Scientist: An isoleucine sits in a loop beside two aspartates on our target, a DUF4082 domain-containing protein from Chloroflexi bacterium RBG_16_56_11.

The target sequence is: MVTFGLSSIEGSADESPNYLNAMRFQNTAGTGNLVKLEILIDDISPTGNVRMGIYADNNGSPGSRLLDAGEVNVSNGWVGSSGLNLPVTQGTYYWLVFVLQSTNRVSGRTGQPANSHHWYYYAYNALPSPYNVNGTDHGSSDAQWAMRATVSVGP

The starting minibinder, 93 residues long, is: MKVTVEFEDEQGRRVEIEGSASEGPGAGRVFFFIKRVSIDGEPVPYRLILSALRSLRVPPGLSEAERIAVIRRQIRERVARRVAELERREARQ

Co-folded model of the target and the binder:
């Protein structure tokens, strides 16, 4: 089991509900089956739920949805879903995506690649496909929220 | 962008909050990744940062949910003002 994503953080920031955040990462874990997807929560009073997913890379922007990992309750620490089943390829870029139901502090950092984080307004619901880079209040930056995926490497 | 902002806690101690600001959703909004907190110059251990933030002084008579909302808003607003000041200073250079 090997992970890819962002685990080395600078701190934590408030994130509003109803924003579909996508962070771009190269799969450095290996070719295999993606089995877990997690977000790092660090809130004063964690509340509500979060939905997470994985999206394909469309020439450097988030594209079609590859996996809807469903809903989990927000609590402090790494939270997410296991028992996932998504074939992934070493060296391929993927977008790790979440939307919060309520305001929570999420860990993260600045100084990541340009436009490796996108967001747009999306009322809390099951994840859409495709990701809408023309969505309401859309933006992008070089700051990323801490999400990680676990890959069961090998045949 | 590195930003430091200051508050008082419920005990009257000086709370310094240091972090990194980045562009966020909506006009003029920033994400502020809090990296460290100091109380009267003493660093707060990372595991205690959330407790330090909960202790920030807010108006009396609020429910716990209202207190937390005010704390979030105060930090966001003060960071946004500091970022704007720093950006104006950089533009003049």
């Amino acid at each position: 089991m090997v992970t890819f994503g962002l685990s080395s953080i600078e701190g934590s920031a408030d994130e509003s509900p109803n924003y579909l955040n996508a962070m771009r990462f190269q799969n450095t874990a290996g070719t295999g089956n993606l089995v877990k997807l997690e977000i790092l929560i660090d809130d004063i009073s964690p509340t509500g739920n979060v939905r997470m997913g994985i999206y394909a890379d469309n020439n450097g922007s988030p594209g079609s949805r590859l996996l809807d990992a469903g809903e989990v309750n927000v609590s402090n620490g790494w939270v997410g879903s296991s028992g996932l089943n998504l074939p992934v390829t070493q060296g391929t870029y993927y977008w790790l995506v979440f939307v919060l139901q309520s305001t929570n502090r999420v860990s993260g950092r600045t100084g990541q690649p340009a436009n490796s984080h996108h967001w747009y307004y999306y009322a809390y619901n099951a994840l859409p496909s495709p990701y809408n880079v023309n969505g309401t209040d859309h933006g992008s930056s070089d700051a990323q929220w801490a999400m990680r995926a676990t890959v069961s490497v090998g045949p | 962008m590195k930003v430091t902002v200051e508050f008082e806690d419920e005990q009257g101690r000086r709370v310094e909050i240091e972090g990194s600001a980045s562009e966020g959703p909506g006009a003029g909004r920033v994400f502020f990744f809090i990296k460290r907190v100091s109380i009267d110059g003493e660093p707060v251990p990372y595991r205690l940062i959330l407790s330090a933030l909960r202790s920030l002084r807010v108006p009396p008579g609020l429910s716990e949910a209202e207190r937390i909302a005010v704390i979030r808003r105060q930090i966001r607003e003060r960071v946004a003002r500091r970022v704007a000041e720093l950006e104006r200073r950089e533009a003049r250079q």

Colleague: Every structure and outcome here comes from computation, and none from a laboratory measurement. Each round changes the best binder so far, the template, and is compared with it.

Scientist: What happens with lysine in place of Gly24 and leucine in place of Arg29?

Colleague: In this binder loop, Gly24 grazes target Trp119 and Arg29 hydrogen-bonds to target Ser16. The pair is predicted to weaken binding. No reliable pose emerges, so the loss of that bond is only a possible cause.

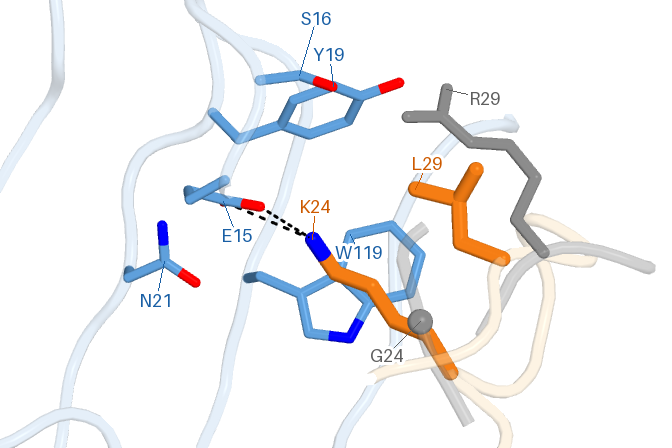
Lysine in place of Gly24 and leucine in place of Arg29 near target Ser16 and Trp119, with old side chains gray, new ones orange and target residues blue. These views use one predicted model apiece and draw its polar contacts as dashes; the text counts only contacts that most of the models share.

Scientist: And glutamine in place of Arg72?

Colleague: From the second helix, Arg72 forms salt bridges with target Asp14 and Asp43 and touches target Thr103. This change is expected to reduce affinity. The binder's placement becomes uncertain, plausibly because a neutral amide cannot balance those negative charges.

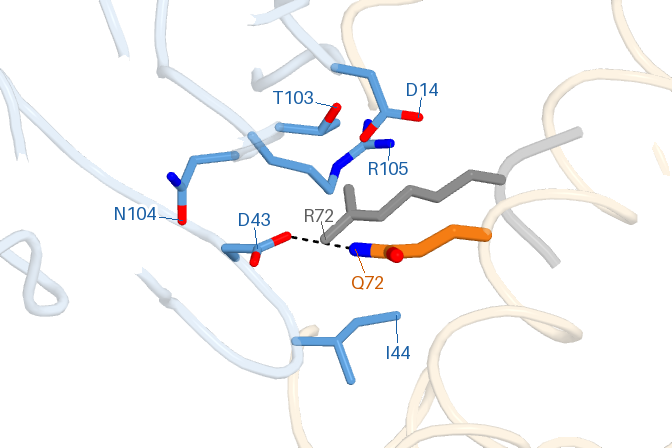
Glutamine in place of Arg72, with target Asp14, Asp43 and Thr103.

Scientist: How about tryptophan in place of Phe33 and asparagine in place of Leu48?

Colleague: Phe33, on the third strand, lies against a target patch including Ala13, Gly108, Ala143 and Trp145. Leu48, in the first helix, has no persistent target contact. Together the changes are predicted to strengthen binding, and both enter the template. Trp33 covers much the same patch, where small target residues may leave room for a broader ring, though neither change is isolated. Binder Lys35 gains a salt bridge to target Glu10, while binder Ser20 and Gly26 lose hydrogen bonds.

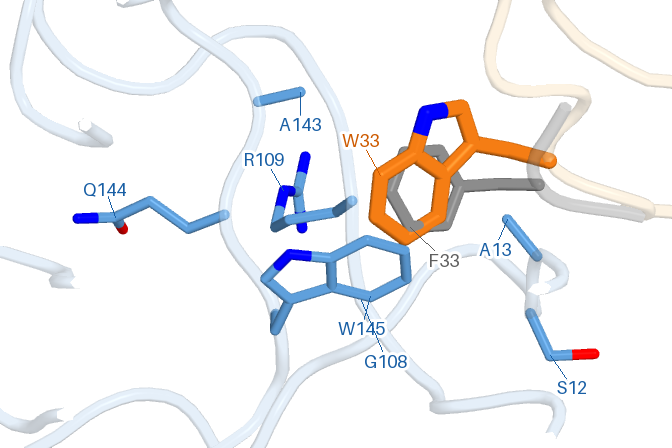
Tryptophan in place of Phe33, with target Ala13, Gly108, Ala143 and Trp145.

Scientist: What does valine in place of Ile39 do?

Colleague: That third-strand residue makes no lasting contact with the target. The change is predicted to be neutral, and the template keeps isoleucine. Valine makes no lasting contact either, which probably explains it.

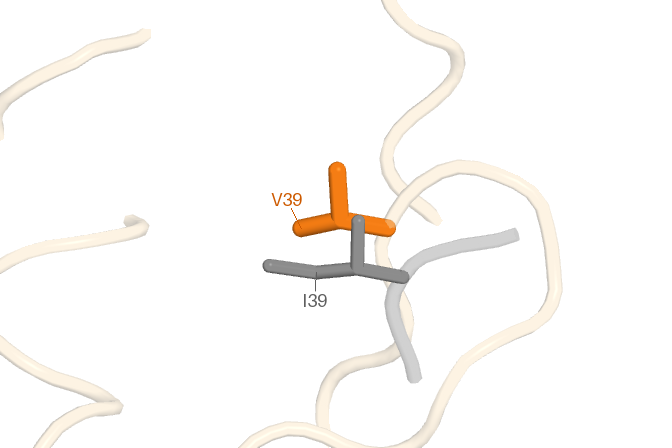
Valine in place of Ile39, with no target residue close enough to show.

Scientist: Suppose we have leucine in place of Gly24 and histidine in place of Leu50?

Colleague: Gly24 skims target Trp119, and Leu50, in the first helix, rests on the target's Asp42, Asp43 and Ile44. The combination is predicted to be deleterious. Yet Leu24 now leans on that tryptophan, and His50 hydrogen-bonds to target Asp42 and the Asp43 backbone. Stripping water from polar groups may cost more than those bonds repay, and binder Pro25 and Trp33 also lose some packing.

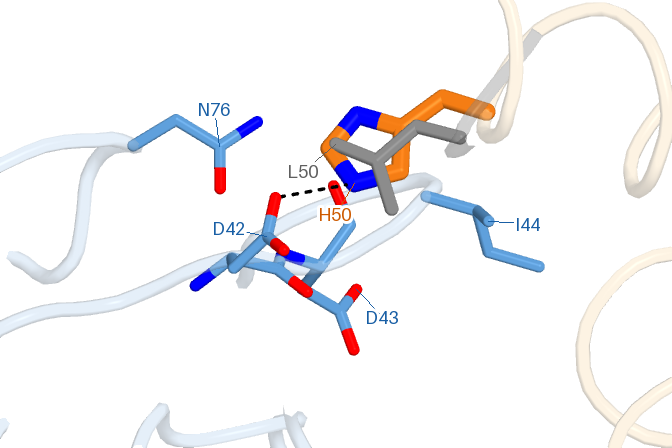
Histidine in place of Leu50, with target Asp42, Asp43 and Ile44.

Scientist: What about glycine in place of Pro25 with histidine in place of Arg72?

Colleague: Pro25, in the loop, sits against target Tyr19 and Trp119, while Arg72 pairs with the target aspartates. This round is expected to reduce affinity sharply, and it gives no dependable pose. Glycine may loosen the loop, and histidine, like glutamine, is shorter than arginine and usually uncharged.

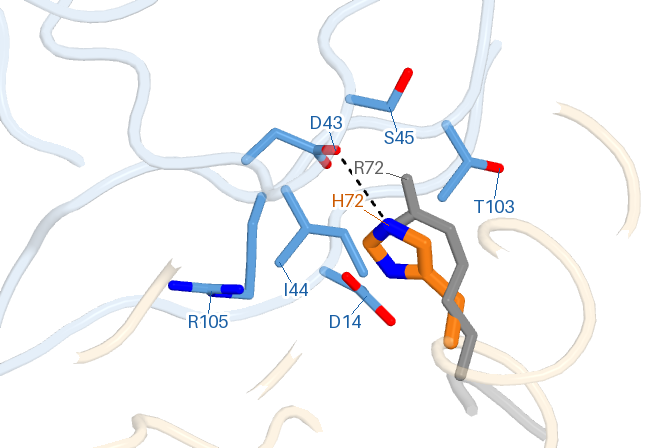
Histidine in place of Arg72, with target Asp14, Asp43 and Thr103.

Scientist: And glycine in place of Leu50?

Colleague: Leu50 covers the target loop from Asp42 to Ile44. Removing its side chain is predicted to weaken binding. Gly50 only brushes target Ile44 and Arg105. Together with the histidine round, this suggests a need for nonpolar bulk, although glycine may also destabilize the helix.

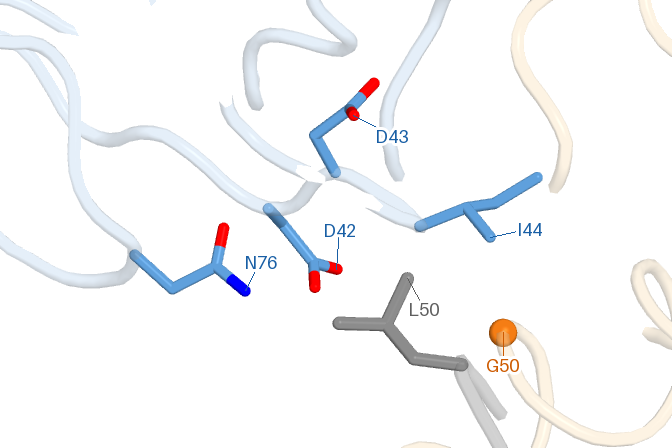
Glycine in place of Leu50, with target Asp42, Asp43 and Ile44.

Scientist: How do histidine in place of Tyr46 and tryptophan in place of Ile68 fare?

Colleague: Tyr46, in the first helix, touches target Ile9 and hydrogen-bonds to target Asp42. Ile68, in the second, meets target Ile44 and Ser45. The changes are expected to reduce affinity. His46 has no persistent target partner, while Trp68 hydrogen-bonds to target Asp43 and contacts target Ile44 and Arg105. Its bulk may crowd the site, since binder Leu53 loses its packing against target Ile44 and binder Arg54 loses its hydrogen bond to that residue's backbone.

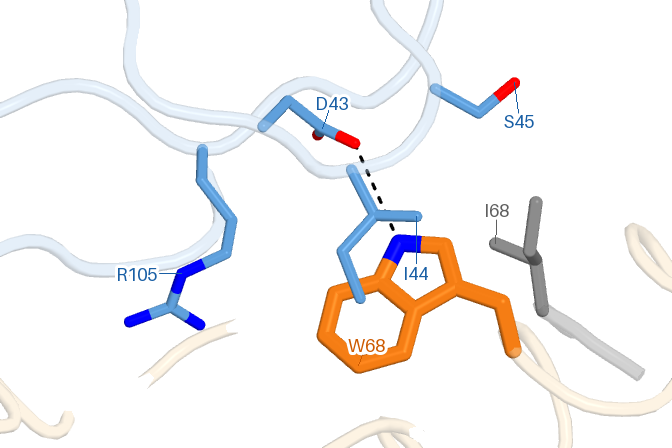
Tryptophan in place of Ile68, with target Asp43, Ile44 and Arg105.

Scientist: What of tryptophan in place of Phe31 and asparagine in place of Leu53?

Colleague: Phe31, on the third strand, contacts target Glu15, Trp119 and Trp145. Leu53, in the first helix, contacts target Ile44. The pair is predicted to be strongly deleterious. Without a trustworthy pose, I can only suggest that tryptophan is too large there, or asparagine too polar for its greasy partner.

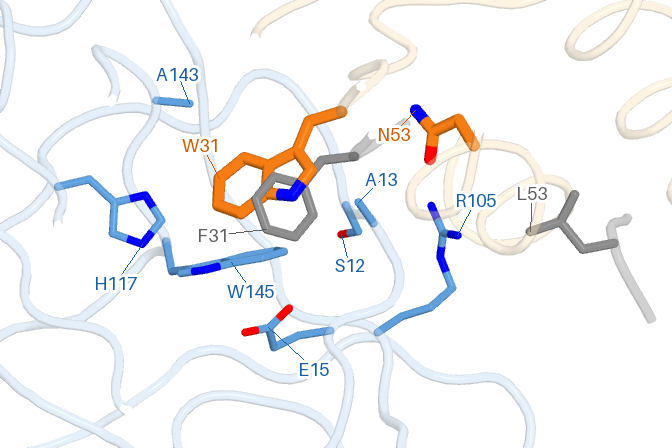
Tryptophan in place of Phe31 and asparagine in place of Leu53, with target Glu15, Arg105 and Trp145.

Scientist: And phenylalanine in place of Trp33, with proline in place of Ile34?

Colleague: Trp33 covers the patch beside target Trp145. Its strand neighbor Ile34 shares a backbone hydrogen bond with target Ser12 and touches target Arg105. These changes are predicted to weaken binding greatly, leaving the pose unresolved. The starting design accommodates phenylalanine, so I suspect proline, which lacks an amide hydrogen and disrupts strand pairing.

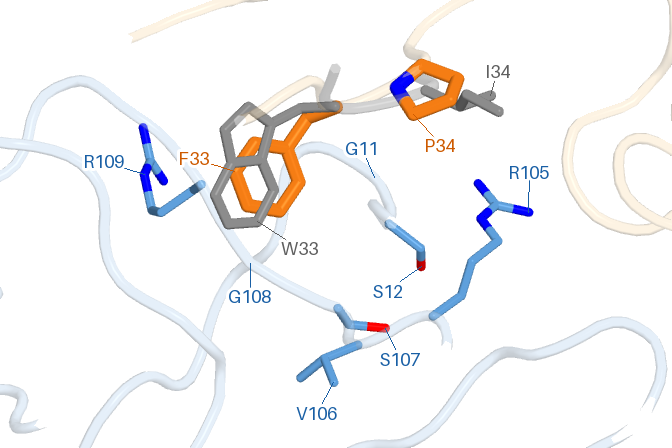
Phenylalanine in place of Trp33 and proline in place of Ile34, with target Ser12, Arg105 and Gly108.

Scientist: What follows from tyrosine in place of Pro25 and histidine in place of Trp33?

Colleague: Pro25 meets the rings of target Tyr19 and Trp119, and Trp33 lies over target Ala13, Gly108 and their neighbors. Affinity is expected to fall steeply. No convincing arrangement appears. The binder loop may lose its shape, or histidine may be too small and polar for the patch.

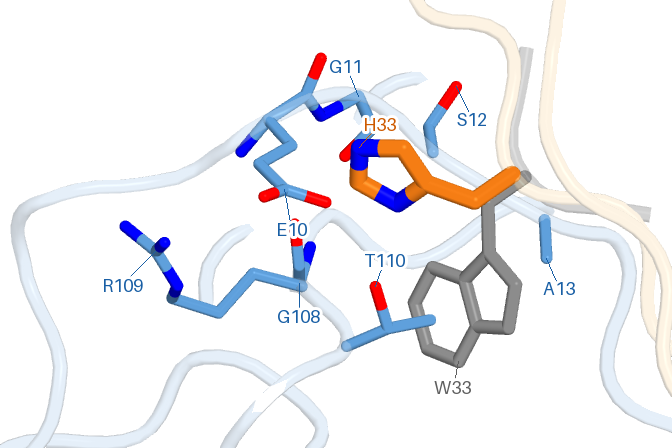
Histidine in place of Trp33, laid onto the template's pose, with target Ser12, Ala13 and Gly108.

Scientist: How about leucine in place of Phe31?

Colleague: Phe31 reaches target Glu15, Trp119 and Trp145. This change is expected to enhance affinity greatly, and it joins the template. Leu31 retains only target Trp145, and binder Tyr46 loses its hydrogen bond to target Asp42, so the contacts don't explain the gain. Perhaps a smaller side chain seats more easily, which would fit the round with tryptophan here.

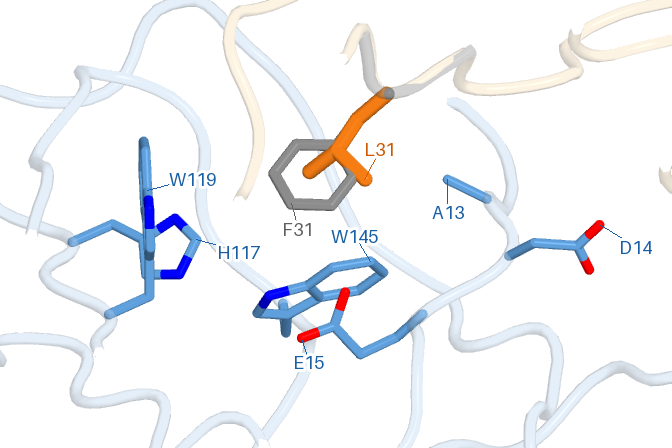
Leucine in place of Phe31, with target Glu15, Trp119 and Trp145.

Scientist: And threonine in place of Ile34, with alanine in place of Val70?

Colleague: Ile34 pairs with target Ser12 and leans on target Arg105, whereas Val70, in the second helix, has no regular target contact. The combination is predicted to be beneficial, and both changes carry forward. Thr34 keeps the backbone bond but drops the arginine contact, and binder Ile71 now reaches target Ile44. Threonine suits strands, unlike proline, and alanine may let the helix settle closer, so either could contribute.

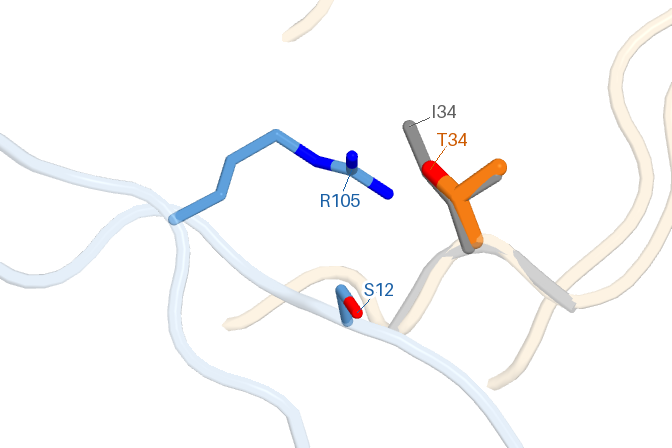
Threonine in place of Ile34, with target Ser12 and Arg105.

Scientist: What happens with asparagine in place of Trp33 and methionine in place of Arg54?

Colleague: Trp33 occupies its patch by target Trp145. Arg54, in the first helix, lies against target Ile44 and hydrogen-bonds to its backbone. The round is predicted to weaken binding severely. The binder adopts another pose, with Asn33 hydrogen-bonding to target Glu10 and Thr110 and Met54 just grazing target Ala13. Losing both anchors probably lets it shift.

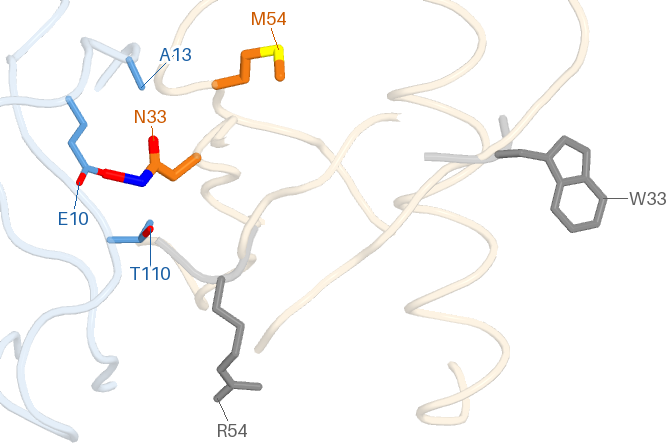
Asparagine in place of Trp33 and methionine in place of Arg54, with the old binder laid onto the new pose near target Glu10, Ala13 and Thr110.

Scientist: And threonine in place of Phe32?

Colleague: On the third strand, Phe32 scarcely meets target Ser12 and Ala13. The change is predicted to be highly deleterious. Thr32 makes the same faint contacts and binder Trp33 gains one with target Thr110, so the interface offers no explanation. Phenylalanine may support the binder's own fold.

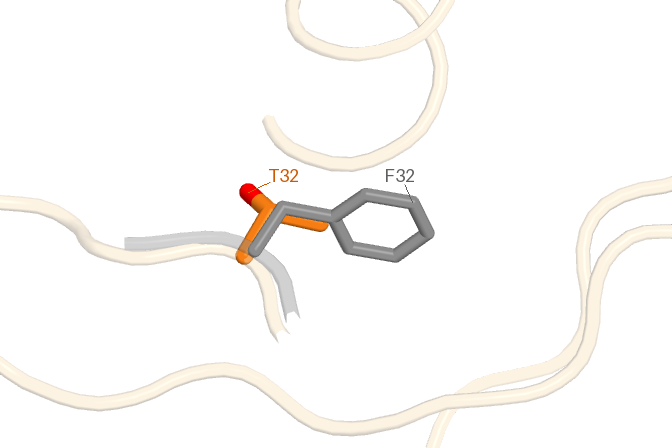
Threonine in place of Phe32, with no target residue close enough to show.

Scientist: Which design comes out best overall?

Colleague: The one carrying Leu31, Trp33, Thr34, Asn48 and Ala70. It is predicted to bind far more strongly than the start, with a confidently modelled interface.

Its sequence is: MKVTVEFEDEQGRRVEIEGSASEGPGAGRVLFWTKRVSIDGEPVPYRNILSALRSLRVPPGLSEAERIAAIRRQIRERVARRVAELERREARQ

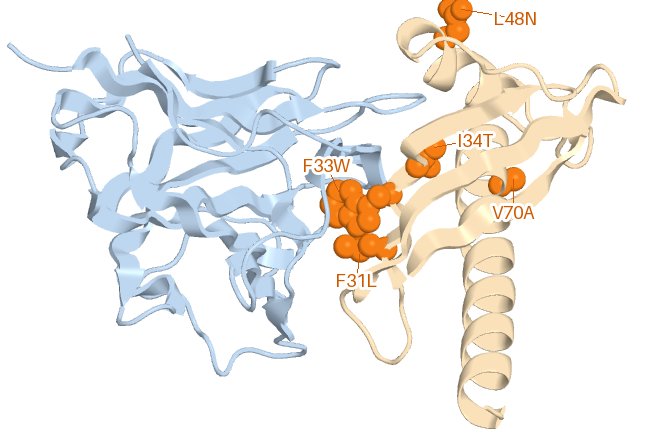
The whole final complex, with the target pale blue, the binder pale orange and side chains that differ from the start as orange spheres.

Scientist: So what does this target want from a binder?

Colleague: The predictions favor a binder strand with a broad aromatic at 33 over target Ala13 and Gly108, a moderate aliphatic at 31 against target Trp145, and a backbone at 34 that can pair with target Ser12. They favor surrounding target Ile44 with binder Leu50, Leu53, Ile68 and Ile71, with binder Arg54 bonding to its backbone and binder Arg72 bridging target Asp14 and Asp43. Binder Pro25 and Phe32 seem worth keeping. They disfavor losing the charge at binder position 72 or the side chain at 50 and, less certainly because these come from paired changes, proline at 34, small polar residues at 33, and tryptophan at 31 or 68.